The target is a DinB family protein from Bacillaceae.

Target sequence: MKTLDLLLESSKQLISEVKKLNDEEINEKPAPDKWSIAQVCHHLYLSEDLFTKSIVNGLNGKEYESVSHKPIHLASDRSQKFESPEIAKPSEDPLNVEIILKFLSQSRENLLNVLRTINDRSILSKRAANHPAFGELSLEQWIELLYLHEQRHIEQIKDIKLSKSY

Starting nanobody, numbered sequentially along its chain: QVQLQESGGGLVQAGGSLRLSCAASGRTDDIPNMGWFRQAPGTEREFVAAIVLRIDVPYYADSVKGRFTISIDKAKNTVYLQMNSLKPEDTAVYYCAADELDDDGEIEDYWGQGTQVTVSS

The predicted pose of the binder on its target:
């Protein structure tokens, strides 16, 4: 499954951006109203657990004959509006880099454990869960959306790191 | 260094019910998932049910949906599998399983000794 391979590669990329930083570096905000790297990571693992919950809800739900394909890669501004619900808002308290890396690994493993239980991969296109911005979104697209969300935040982390270098 | 102890297996007639328990002990602080697998003679071990502990989300194999319910008592670090409407094909050794992230972020799998469930026709 190509999307699963992309998620695994994306996880390695995210970890590599963060693992060599110390606690002071990850908690430094680039501006008073901007997230630190630690806050971006906190948002990421909170969000992934919400994606996992939605995917499980869809797996337990009804099958459709078809689920309409949504333009998730073209609607990034709508996705950004969704990214900061109160339950995915990061803490304002400083975070330890070891704890961040542990929780990022844990949220990814939670999702992967669910996905490994799926014997018939065709159900990913036939089951869906409601997304606030897209309506009924197939589970296949839920997984794609998670990848896109993670990639956007990896670029945000890279931008923060570059701003400190120069 | 998690230890898992299953109980509740036995012999039951088709259509009956059993409740399995799995108590976790040792260093249980970092267990993200607990669940149940089963193995009948001459087959590979197969997934039955599990729960994502951090978000309290159960999930099931299609073969048991609607008949089996997984739950947790977090105070006792104990996971339960309520098995209703049992069929002869549910006959297997049921294993409790957990995974854990160690201090290095690697996944460690822990398994119980197994408990026999036998469903007679």

Nothing here is measured: every structure and every effect on binding is a computed prediction.

The first step evaluates I55L in the binder's CDR2 loop. This variant is predicted to bind more weakly than the starting design. Isoleucine rests against target D49, but the leucine variant cannot be placed reliably on the target, so its contacts are unknown. The starting sequence remains the working design.

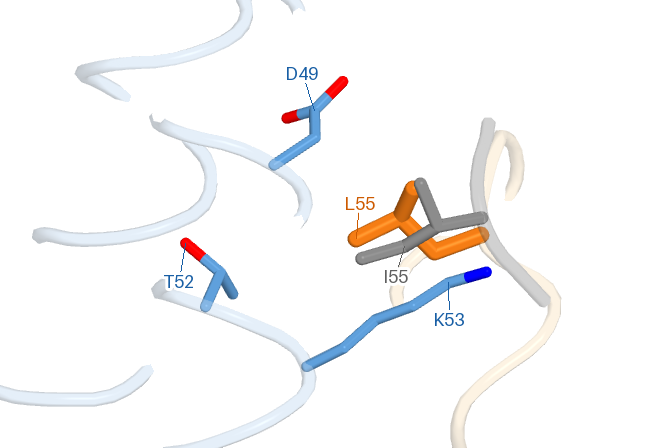
I55L beside target D49, T52 and K53, with the old side chain in gray, the new one in orange and target residues in blue. Each close-up shows one of several predicted models, with close polar atoms joined by dashes; a bond that most other predictions lack is treated as absent in the text.

With R54F in CDR2, the binder's hold is expected to loosen greatly. Arginine forms a salt bridge with target D49 and a hydrogen bond to target Q106. A phenyl ring can make neither, although the modelled complex is too uncertain to show what it does instead. R54 stays.

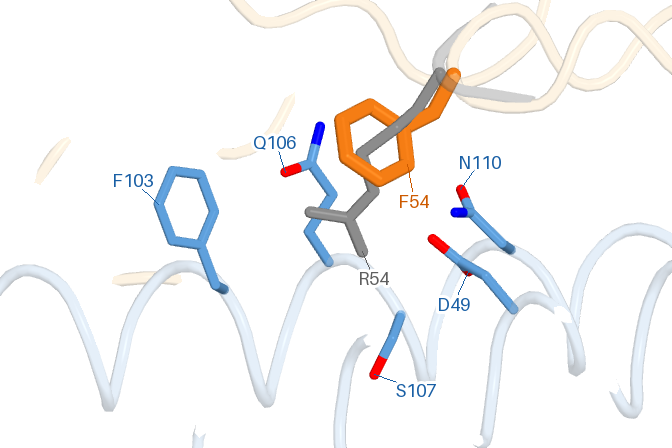
R54F among target D49, F103, Q106, S107 and N110.

The modelled complex suggests that D99R, in CDR3, tightens binding. Aspartate puts a negative charge close to the negative E109 of the target. Arginine forms a salt bridge with that residue and preserves the hydrogen bond to target N113. It also lies near target R116, but turning repulsion into attraction at E109 appears to outweigh this new pairing of like charges. D99R enters the working design.

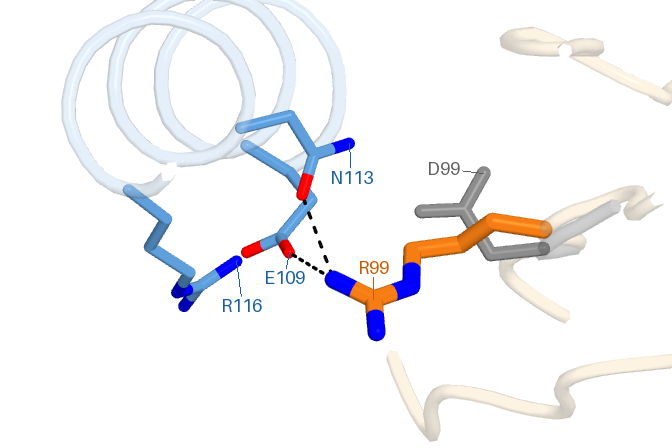
D99R with target E109, N113 and R116.

Y59M, in CDR2, is predicted to weaken binding sharply. Tyrosine lies across target V56, N113, V114 and T117, whereas methionine reaches only the valines. Elsewhere, binder I55 gains contact with target T52 and K53, and the backbone of binder P58 hydrogen bonds to target N60. These gains apparently cannot replace the surface covered by a broad aromatic ring, and Y59 is retained.

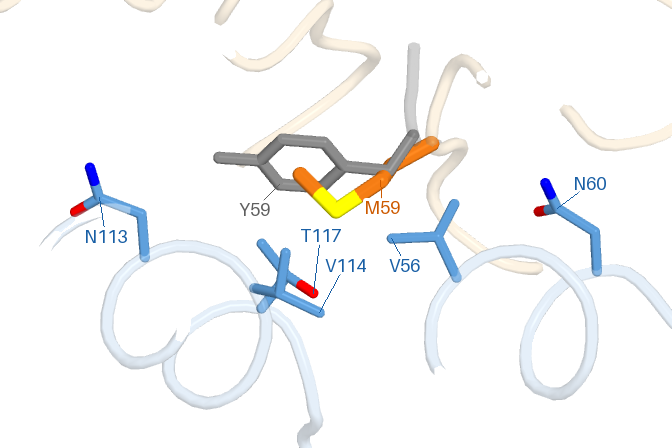
Y59M with target V56, N60, N113, V114 and T117.

As a result of N33L in CDR1, computed affinity falls steeply. Asparagine only grazes target N110 and N113, and the leucine variant yields no dependable binding geometry. A hydrophobic side chain may suit these polar neighbours poorly, but such light contacts do not explain so large a loss. The substitution is discarded.

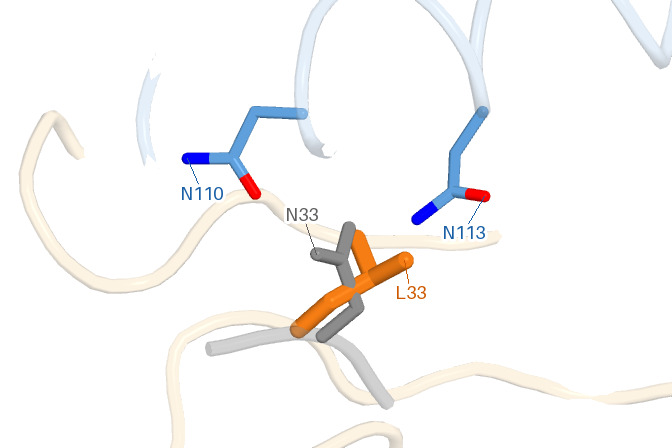
N33L near target N110 and N113.

The next step evaluates V52A in CDR2. This binder is predicted to bind far more weakly than the working design. Valine sits against target N110, while the placement of the alanine variant is uncertain. Trimming the side chain to a methyl group plausibly removes packing that helps seat the loop, and the working design keeps valine.

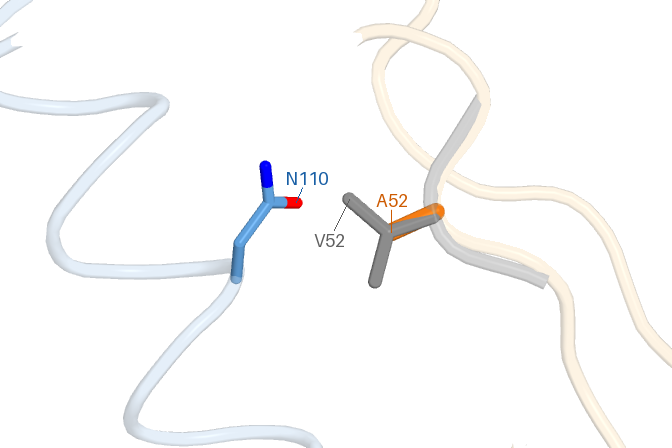
V52A beside target N110.

When R99T is introduced in CDR3, the binder's hold is expected to loosen. Threonine still touches target N113, but the hydrogen bond to it and the salt bridge to target E109 disappear. Binder L101 and I107 also lose contact with target Q106 and E109, respectively. A new salt bridge from binder D109 to target R116 seems insufficient to compensate. The result suggests that arginine contributes more than the mere absence of a negative charge, and R99 stays.

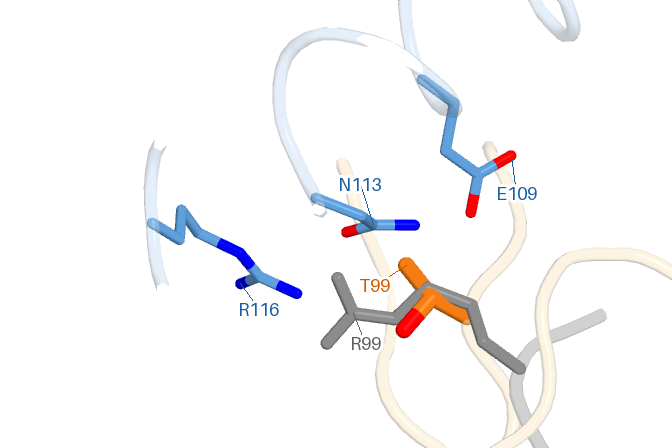
R99T with target E109, N113 and R116.

Modelling indicates that V52L, in CDR2, tightens binding relative to the working design. Leucine meets target N110 as valine does, and nearby binder I55 gains contact with target K53. Taken with the alanine result, this suggests a space that is better filled as the side chain grows from alanine through valine to leucine. V52L is carried forward alongside D99R.

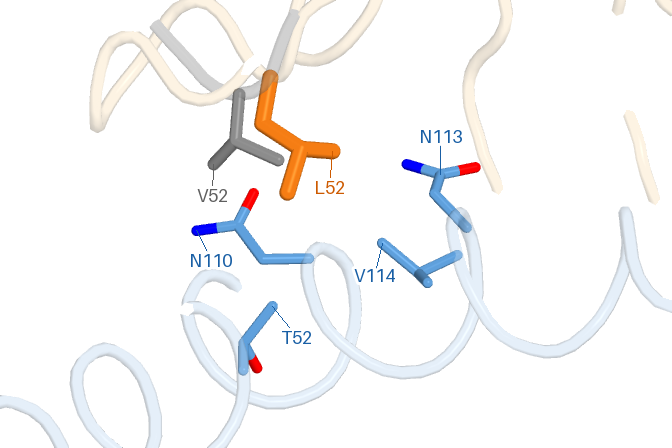
V52L among target T52, N110, N113 and V114.

P58A, in CDR2, is predicted to weaken binding. Proline merely brushes target V56. Alanine makes similarly faint contact with target V56 and N60, while binder I55 gains contact with target T52. These contacts do not account for the loss. Because its ring restricts the backbone, proline may instead help maintain the shape of the loop. P58 is kept.

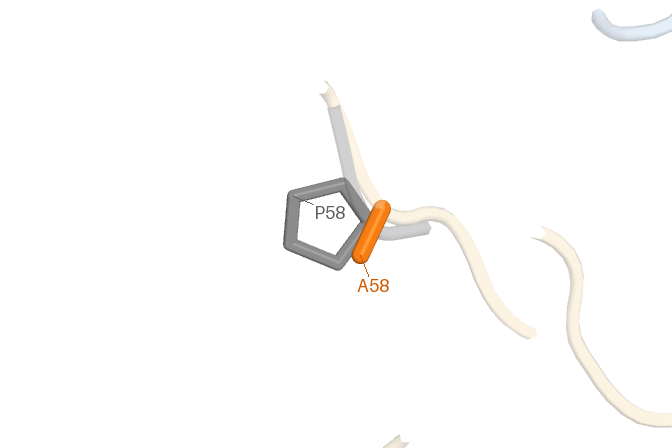
P58A in the binder, with no target residue close enough to be drawn.

As a result of N33L, now tested in the presence of binder L52, predicted affinity decreases. In this background, both asparagine and leucine rest against target N113, and the variant adds contact between binder R54 and target F103. No lost contact explains the outcome, though a polar amide may be a better neighbour for the target's asparagine than a hydrocarbon is. N33 remains in CDR1.

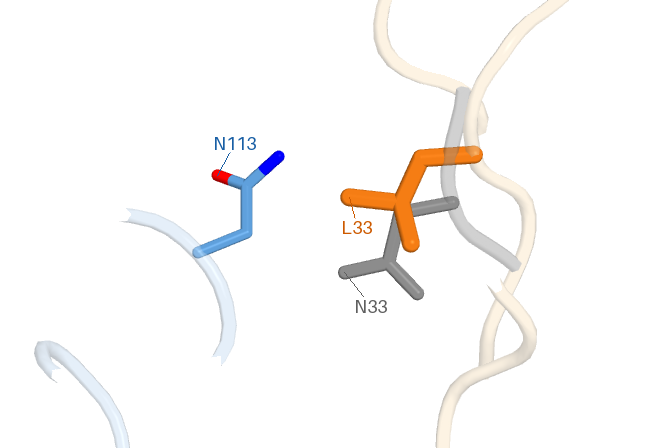
N33L beside target N113.

R54F is evaluated again, on the current working design. This binder is predicted to bind much more weakly. Here arginine simply leans on target Q106, without its earlier salt bridge, and phenylalanine does the same. Loss of that bridge therefore cannot explain both phenylalanine results. One possibility is that a rigid, bulky, nonpolar ring fits this largely polar patch poorly. The substitution is set aside.

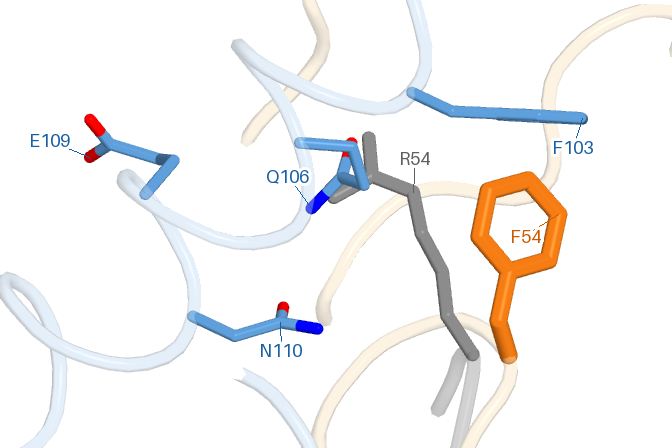
R54F with target F103, Q106, E109 and N110.

With I55L placed in the current CDR2, the binder's hold is expected to loosen. Both isomers contact target D49 and K53. The variant even adds a hydrogen bond from binder N33 to target N110, while binder R54 touches and hydrogen bonds to target Y45. The contacts thus leave the loss unexplained, although isoleucine's branching next to the backbone may suit the loop better in both backgrounds. I55 stays.

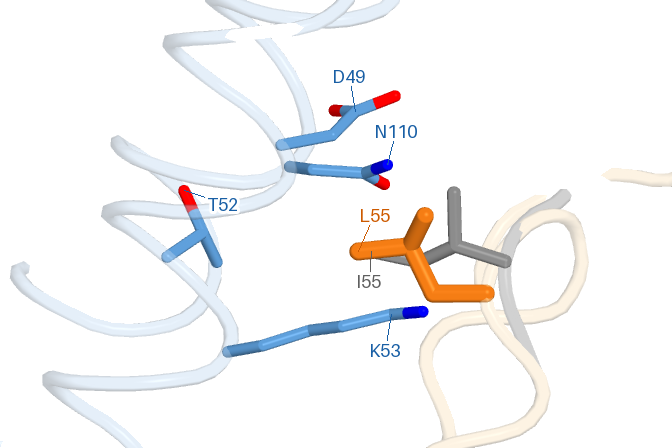
I55L with target D49, T52, K53 and N110.

The modelled complex suggests that V57F, in CDR2, loosens binding considerably. Phenylalanine keeps valine's contacts with target K53 and V56, and binder R54 gains contact with target F103. However, K65 in the binder's framework loses its hydrogen bond to the backbone of target L59 and moves away from the like charge of target R127. The larger ring may shift this edge of the binder off the target. V57 is retained.

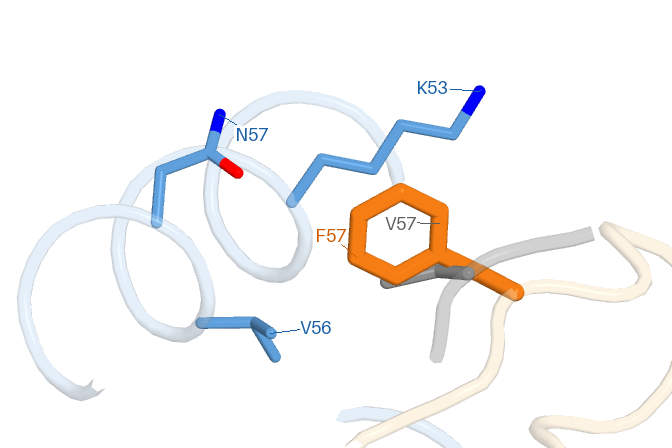
V57F beside target K53, V56 and N57.

P58N, in CDR2, is predicted to weaken binding. Where proline only skims target V56, asparagine makes a backbone hydrogen bond to target N60. Binder I55 also gains contact with target T52 and N110, and binder Y59 hydrogen bonds to the backbone of target N113. As with alanine, a less constrained loop may cost more than the added contacts return. The working design keeps proline.

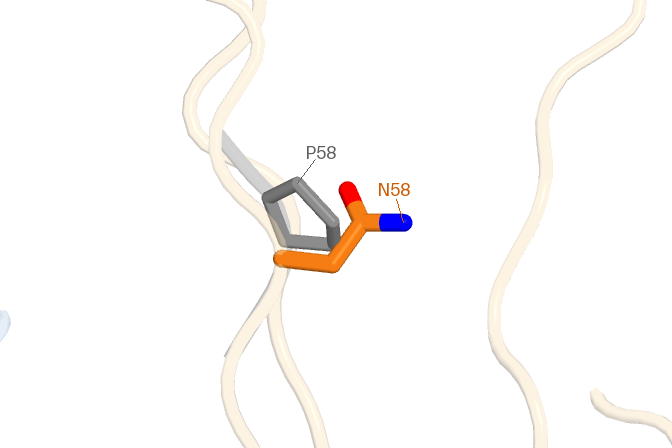
P58N in the binder, with no target residue near enough to appear.

As a result of R54S in CDR2, computed affinity increases. Serine preserves arginine's contact with target Q106 and adds a hydrogen bond to target N110. A small hydroxyl side chain appears to match these amides better than either a long, flexible arginine or a nonpolar phenylalanine. R54S joins the working design.

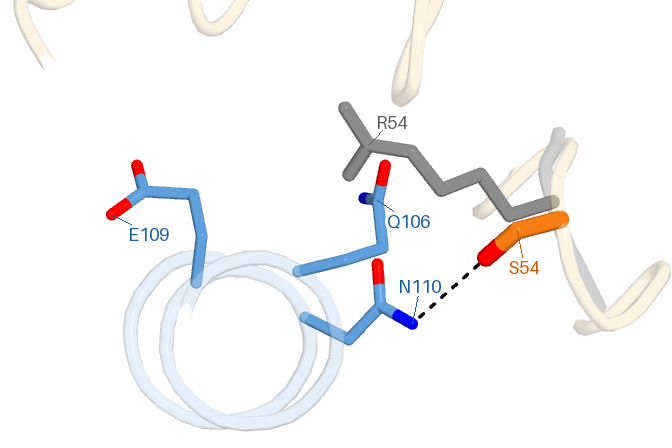
R54S with target Q106, E109 and N110.

P58A is evaluated with binder S54 now in place. This variant is predicted to bind more weakly than the working design. Proline and alanine both make only glancing contact with target V56. Binder I55 gains contact with target T52 and binder Y59 hydrogen bonds to the backbone of target N113, but binder S54 loses contact with target Q106. Such changes along CDR2 are consistent with a role for proline in shaping the loop, and P58 stays.

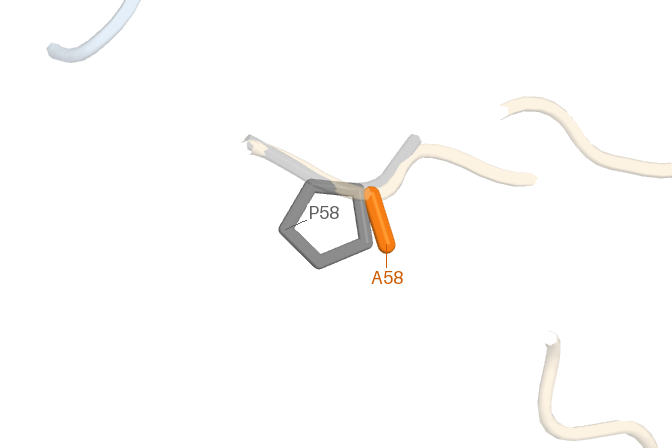
P58A in the binder, with no target residue within drawing range.

Provided P32V is present in CDR1, the binder's hold is expected to tighten. Proline scarcely reaches target Q106 in the working design, whereas valine settles against it. In the binder's CDR3, L101 also gains contact with target Q106, and D103 forms a salt bridge with target K102. The benefit may come from both direct packing and a better seating of the neighbouring loop. P32V is carried forward.

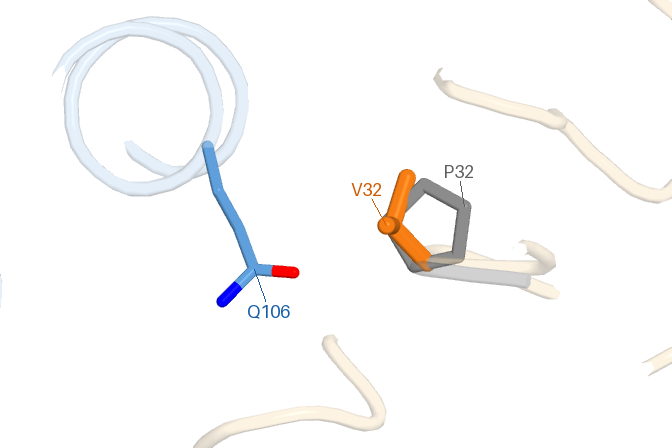
P32V beside target Q106.

The best design overall combines P32V, V52L, R54S and D99R. It is predicted to bind far more strongly than the starting nanobody, and its interface is modelled with confidence.

Final sequence: QVQLQESGGGLVQAGGSLRLSCAASGRTDDIVNMGWFRQAPGTEREFVAAILLSIDVPYYADSVKGRFTISIDKAKNTVYLQMNSLKPEDTAVYYCAARELDDDGEIEDYWGQGTQVTVSS

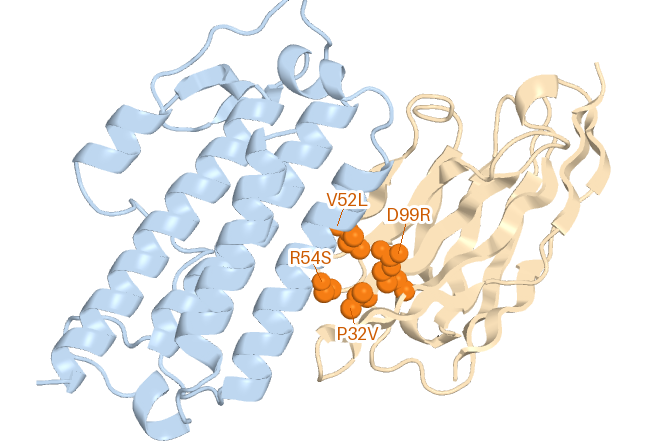
The whole final complex, with the target in pale blue, the binder in pale orange and the side chains from P32V, V52L, R54S and D99R as orange spheres.

Against this largely helical site, the predictions favor matched charges and closely fitted side chains. In the binder's CDR3, they favor a long, positive residue at position 99, where arginine pairs with target E109 and hydrogen bonds to target N113. Acidic binder residues complement the target's positive charges, D30 and D103 at K102 and D62 at R127, although no substitution tests these positions directly. In the binder's CDR1, valine is preferred at 32, against target Q106, and polar asparagine at 33.

The binder's CDR2 carries much of the interface. There the predictions favor leucine at 52 and a small hydrogen-bonding serine at 54, both meeting target N110. They also favor the β-branched I55 and V57 along target D49, K53 and V56, proline at 58, and a broad tyrosine at 59 spanning target V56, N113, V114 and T117.

The binder substitutions to avoid, by these predictions, are phenylalanine at 54 or 57, alanine at 52, methionine at 59, leucine at 33 or 55, alanine or asparagine at 58, and aspartate or threonine at 99. Several of these add contacts while lowering computed affinity, so a new contact is best judged together with the size, shape and charge of the side chain that brings it about.